Biochemist: A tryptophan on a strand stands out in this site on bacterial periplasmic protein kinase ArgK.

The target is MINHATLTDAVRRLRLGERATLAQAMTLVESQHPRHQALSAQLLDAIMPFTGNALRLGVTGTPGAGKSTFLEAFGMLLIRHGLRVAVIAVDPSSPVSGGSILGDKTRMIELARSDSAFIRPVPSSGHLGGTSLRARELILLCEAAGYDAVIVETVGVGQSETELSRLVDWLYLAADRRRR

Our starting 70-residue minibinder is VIRLEFNDDDDDDDDDADEIYRRALEGASPRTKEILQSIVEKEEENGDKDDENHPSLKKVLAKYVKIVEQ

A model of the two together, with the target as the first chain:
């Protein structure tokens, strides 16, 4: 558990790449409790010197084929070269029903099972795609934890596309072929 | 940011792989360039001509990606 007494140790463990500590840090940053806001700001300030060093890739567009196939191929290529890959998956439709990268686990089995990959589902807030409020901070945490590539997947286009393009180096757009 | 679009395979021409890679590098951060260049260098050292199950970086990009104007 991350609190004011454990913050320095949490930063050290985060930088060593401990997945449990990274997940706890993400939960803290996503928390809306007023008591967590100051602690979250202190955590983010402490990790800032260790950020900015990852390939940042945004993936958006309609759910379906293409996104998961590309992510599996590209993510596994990076891992074969000794790199660590983090995926932040924003999915307003629950993983229970499928239809997102997370719901398509059978197509991403090797990436999801790799010790060099970290996959974090994030629920959408609904009005701005959720990720626009916290996506930058989650990316920063992954970078500080030693991930060489950080992939942010969202569904849909429009506001999500515009917000994501400001956070990433590459933006992958999976277009809906049913549109003309 | 560099915008990448899904390549729908209507034009399955690998002759553009070097161009897609070069365009991707132009918009990338210095660290992203280092990562991608290191991968390509290691692939060239290993002689990657027979690895159908582990495609090179340029083949992965060319298979899935078109580059569009910003």
């Amino acid at each position: 558990m991350i609190n004011h007494a454990t913050l320095t140790d949490a930063v050290r463990r985060l930088r060593l790449g401990e997945r449990a500590t990274l997940a706890q840090a993400m939960t803290l940053v996503e928390s809306q409790h007023p008591r967590h806001q100051a602690l979250s700001a202190q955590l983010l300030d402490a990790i800032m010197p260790f950020t900015g060093n990852a390939l940042r890739l945004g993936v958006t567009g309609t759910p379906g084929a293409g996104k998961s196939t590309f992510l599996e191929a590209f993510g596994m290529l990076l891992i074969r070269h000794g790199l660590r890959v983090a995926v932040i998956a924003v999915d307003p439709s629950s993983p229970v029903s499928g239809g997102s990268i997370l719901g398509d686990k059978t197509r991403m089995i090797e990436l999801a099972r790799s010790d060099s990959a970290f996959i974090r589902p994030v629920p959408s807030s609904g009005h701005l795609g959720g990720t626009s409020l916290r996506a930058r901070e989650l990316i920063l945490l992954c970078e500080a934890a030693g991930y060489d590539a950080v992939i942010v997947e969202t569904v849909g286009v429009g506001q999500s596309e515009t917000e994501l393009s400001r956070l990433v180096d590459w933006l992958y757009l999976a277009a809906d072929r049913r549109r003309r | 940011v560099i915008r990448l679009e899904f390549n729908d395979d209507d034009d399955d021409d690998d002759d553009d792989a070097d161009e897609i890679y070069r365009r991707a590098l132009e918009g990338a951060s210095p660290r992203t360039k280092e990562i991608l260049q290191s991968i390509v260098e290691k692939e060239e050292e290993n002689g990657d001509k027979d690895d159908e199950n582990h495609p090179s970086l340029k083949k992965v990009l060319a298979k899935y990606v078109k580059i569009v104007e910003q």

How do they meet?

Structural biologist: Every structure and outcome here comes from computation, not from measured affinities. The binder's first strand pairs with the target backbone around that tryptophan, W170, while its second and third helices cover a neighboring target helix.

Biochemist: Round one makes the binder replacements L4T, A24K and Y64W. What happens?

Structural biologist: Strand residue L4 touches target W170 and Y172; first-helix A24 meets W170; third-helix Y64 contacts target T69, F70, A73 and Y172. The modelled interaction gets much weaker. T4 loses the aromatic packing and a backbone hydrogen bond to target L173, W64 keeps only T69 and F70, and K24 still meets W170. Lost packing probably contributes.

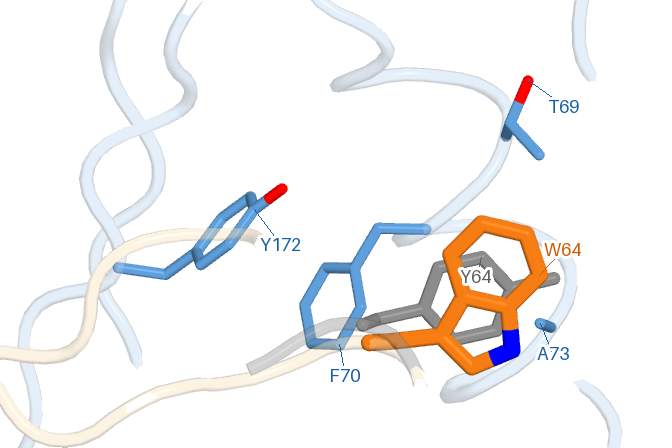
Y64W beside target T69, F70, A73 and Y172, with the old side chain gray, the new orange and target residues blue. Dashes in these pictures mark polar contacts in a single prediction; some don't hold up in repeat predictions, and the text doesn't count them.

Biochemist: What about R3F, A24V and Y64L, again on the starting design?

Structural biologist: Besides those helix positions, this changes strand residue R3, which forms a salt bridge with target E161. The set is expected to hurt. F3 rests on target L173, V24 retains W170, and L64 reaches only F70. Losing the charge pair or the broad ring could explain it.

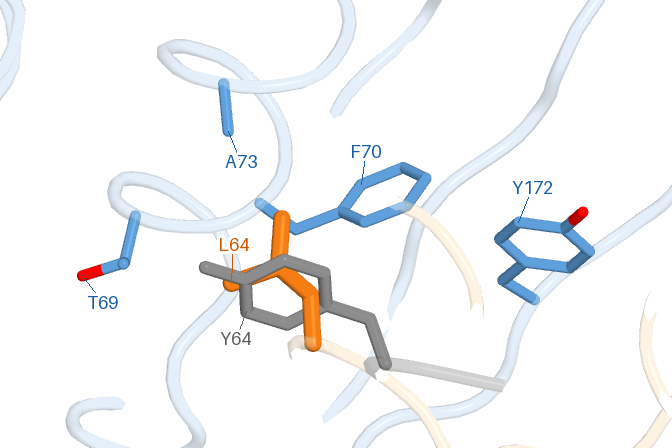
Y64L with target T69, F70, A73 and Y172.

Biochemist: And V1P, I2V and A24L?

Structural biologist: Terminal V1 lies against target V168 through L171, I2 pairs with the backbone of D169 and L171, and A24 touches W170. This variant is predicted to bind more tightly and becomes the current lead. P1 gains target S165 and leaves L171, while V2 and L24 keep their predecessors' partners. Proline may steady the strand's entrance, but its effect isn't isolated.

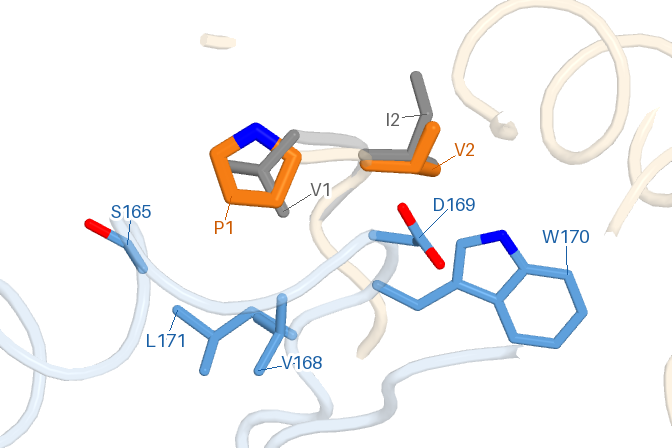
V1P and I2V with target S165 and V168 through L171.

Biochemist: How do L4M, P55A and L57G fare?

Structural biologist: L4 sits on target W170 and Y172, the backbone of loop residue P55 hydrogen-bonds to target R80, and third-helix L57 covers target F74 and L77. The calculation strongly disfavors the combination. M4 preserves leucine's contacts, but A55 and G57 make no lasting ones. Glycine probably both uncovers hydrophobic surface and loosens the helix.

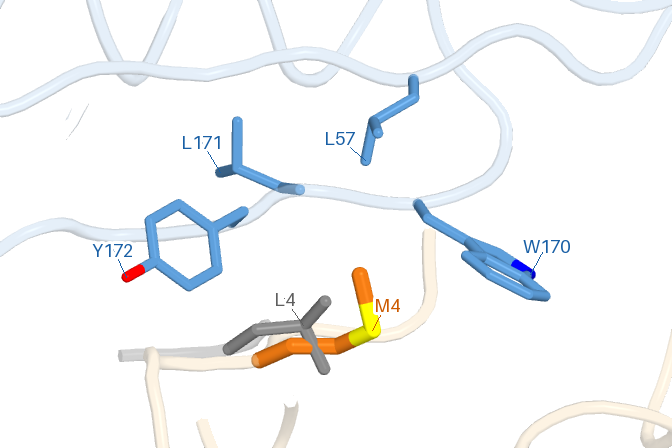
L4M with the target's own L57, W170, L171 and Y172.

Biochemist: Round five brings L4A, T32S and E43F. What follows?

Structural biologist: L4 has those same aromatic partners. In the second helix, T32 touches target L55 and hydrogen-bonds to D169, while E43 meets target H81. The result is far inferior by the score. No reliable placement emerges, so the new contacts are unknown; shrinking L4 and T32 may leave gaps.

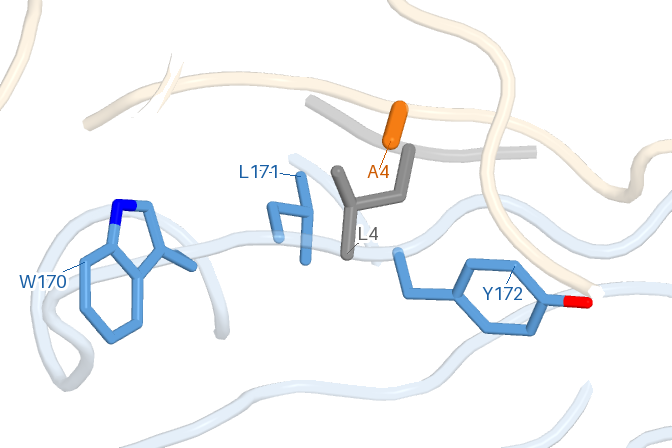
L4A with target W170, L171 and Y172.

Biochemist: What does F6P do alone?

Structural biologist: F6, late in the first strand, touches target G66. The modelled interaction gets stronger, making this the current lead. P6 nestles against target Y172 and A174, although binder L57 loses target F74. The compact ring may fit the strand's end better while restraining the backbone.

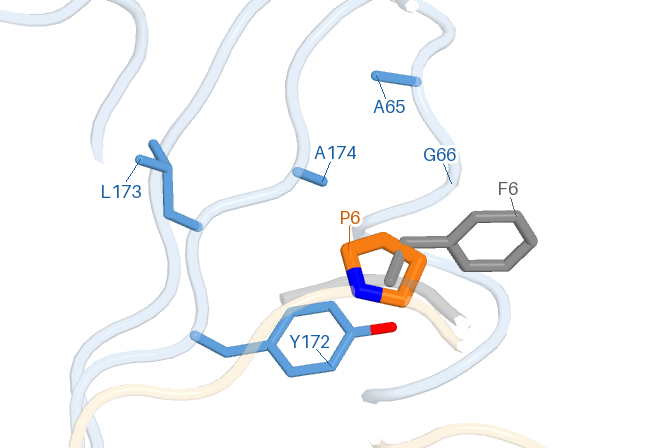
F6P with target A65, G66, Y172, L173 and A174.

Biochemist: And R3F, L4F and Y64F together?

Structural biologist: R3 pairs with target E161, L4 lies along target W170 through Y172, and Y64 retains its original partners. The trio is expected to hurt. F64 keeps tyrosine's contacts and F4 most of leucine's, but F3 trades the salt bridge for target L171, and binder P1 loses target V168 and W170. Either loss could matter.

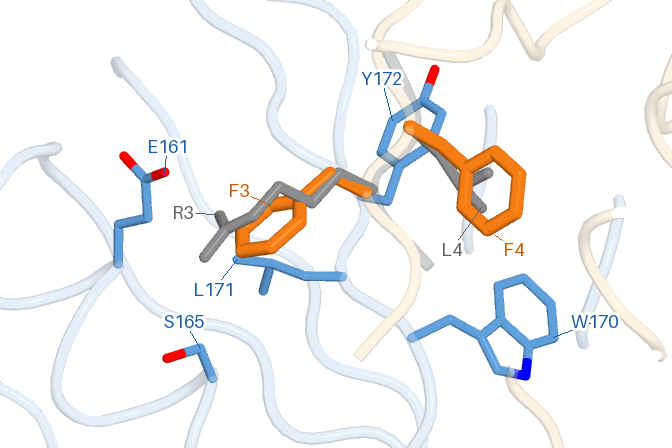
L4F and R3F with target E161, S165 and W170 through Y172.

Biochemist: What comes of V2Y, L36N and I39H?

Structural biologist: V2 pairs with the target backbone and touches W170; second-helix L36 and I39 meet target W170 and H81, respectively. This design is predicted to bind much more weakly. Its position on the target is uncertain, but polar asparagine plausibly suits the tryptophan face poorly, and tyrosine may crowd it.

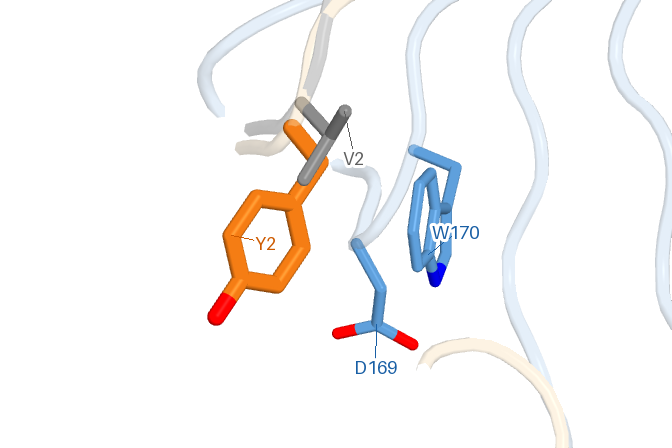
V2Y with target D169 and W170.

Biochemist: How about P1Y by itself?

Structural biologist: P1 contacts target S165, V168, D169 and W170. The calculation disfavors this replacement. Y1 touches only target S165 and L171, and binder R31 loses its hydrogen bond to the backbone of target N53. A compact residue seems to fit this corner better.

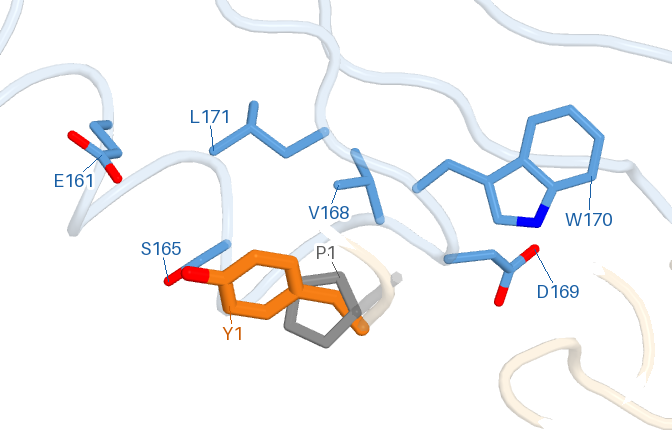
P1Y with target E161, S165 and V168 through L171.

Biochemist: Round ten has I35K, H54W and L57Q. What changes?

Structural biologist: Second-helix I35 just grazes target L55, L83 and D148; loop residue H54 meets target R80; L57 covers target L77. The modelled interaction becomes far weaker. There is no dependable arrangement to inspect, though making two hydrophobic positions charged or polar could disrupt the binder's contact face.

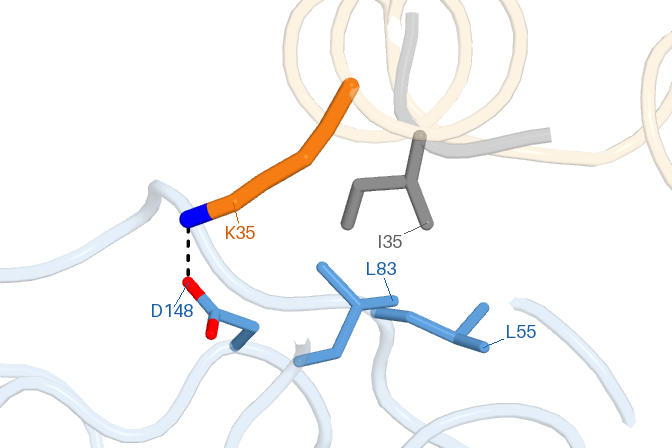
I35K with target L55, L83 and D148.

Biochemist: What does E43Y do?

Structural biologist: E43 rests against target H81 and hydrogen-bonds to it. Tyrosine is inferior by the score. It still touches H81, but without that bond. Binder L57 regains target F74, while binder R31 loses its bond to target N53. Glutamate's carboxylate may be the better partner for histidine.

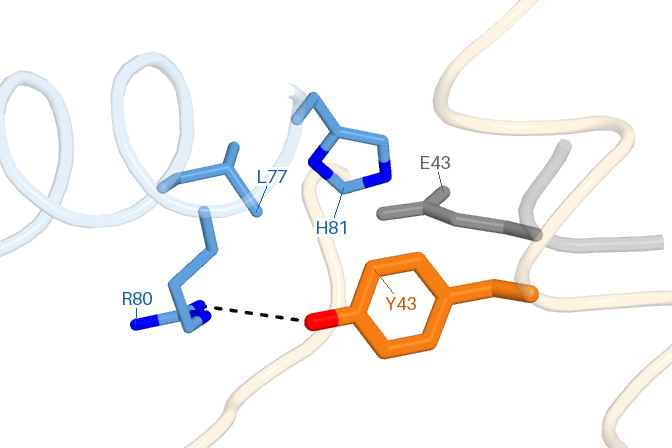
E43Y with target L77, R80 and H81.

Biochemist: And L24A, R31E and I67V?

Structural biologist: L24 touches target W170, second-helix R31 bonds to target N53 and forms a salt bridge with D148, and second-strand I67 has no persistent partner. The calculation favors this set, which becomes the current lead. Restored A24 keeps W170 and adds a hydrogen bond to it through its own backbone. E31 merely touches N53, and V67 stays unengaged. Binder S29 gains hydrogen bonds to target D169, and binder I35 reaches target A54. Closer seating may outweigh the lost salt bridge, though no single replacement can be credited.

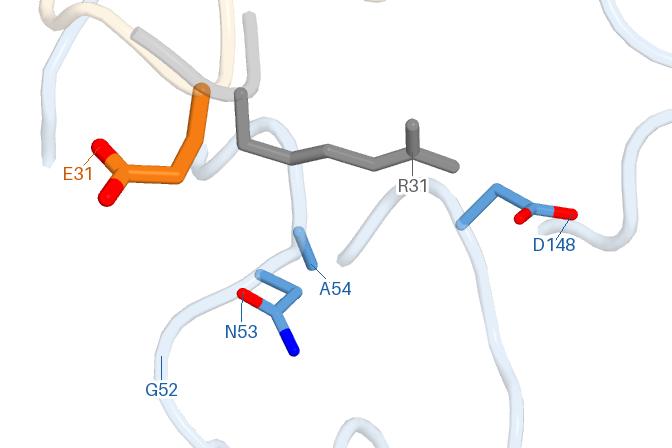
R31E with target G52, N53, A54 and D148.

Biochemist: What happens with R3H, E31D and I39K?

Structural biologist: R3 pairs with target E161, E31 meets target N53, and I39 lies against target H81 and L83. Together the replacements are expected to hurt greatly. The binder cannot be placed with confidence; losing the salt bridge and putting a charge beside L83 are possible causes.

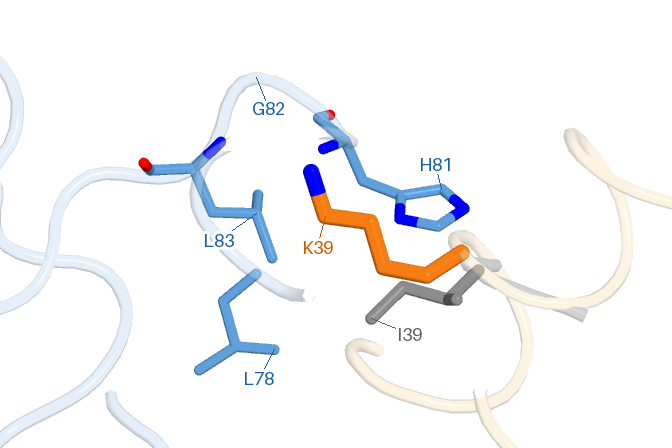
I39K, laid onto the earlier design's pose, with target L78, H81, G82 and L83.

Biochemist: How does E43M compare?

Structural biologist: E43 still hydrogen-bonds to target H81. The variant is predicted to bind more weakly. M43 spreads across target L77, L78, H81 and L83, yet that bond disappears, as do those from binder A24 and S29. As with tyrosine, a less polar surface apparently cannot repay the lost hydrogen bonding.

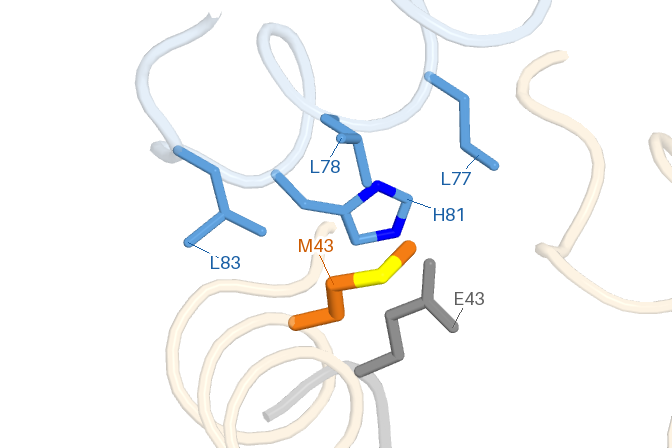
E43M, with the old binder laid onto the new pose, beside target L77, L78, H81 and L83.

Biochemist: And K49E?

Structural biologist: K49 occupies a binder loop without a regular target partner. The modelled interaction is essentially unchanged, so the current lead stays. E49 finds no partner either, probably explaining why reversing the charge matters so little.

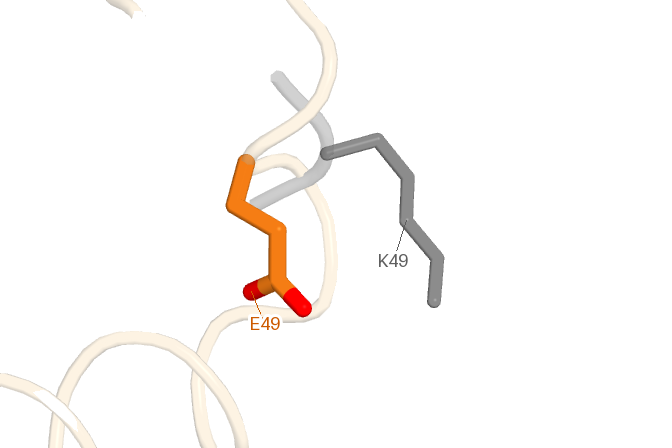
K49E, with no target residue near enough to draw.

Biochemist: Which design comes out best overall?

Structural biologist: The one from round twelve, far superior to the start by the score, with a confidently predicted interface. It carries V1P, I2V, F6P, R31E and I67V.

Its sequence is PVRLEPNDDDDDDDDDADEIYRRALEGASPETKEILQSIVEKEEENGDKDDENHPSLKKVLAKYVKVVEQ

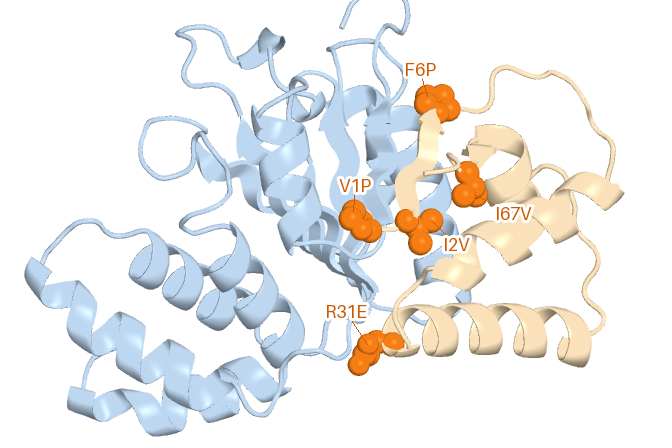
The final complex, with the target pale blue, the binder pale orange and side chains differing from the start as orange spheres.

Biochemist: So what does this target want?

Structural biologist: The predictions favor a binder strand paired with the backbone of target D169, L171 and L173, with compact prolines at positions 1 and 6 and positive R3 facing target E161. Hydrophobic binder residues V2, L4, L36 and L61, plus small A24, surround target W170. Binder I39, L57 and aromatic Y64 cover the target helix, while binder S29 and T32 offer hydrogen bonds to target D169, as E43 does to target H81.

Single replacements argue against tyrosine at position 1 and tyrosine or methionine at 43. The calculation also disfavors shrinking L4, removing R3's charge, or making the binder's hydrophobic helix faces polar, though those warnings rest on combined replacements.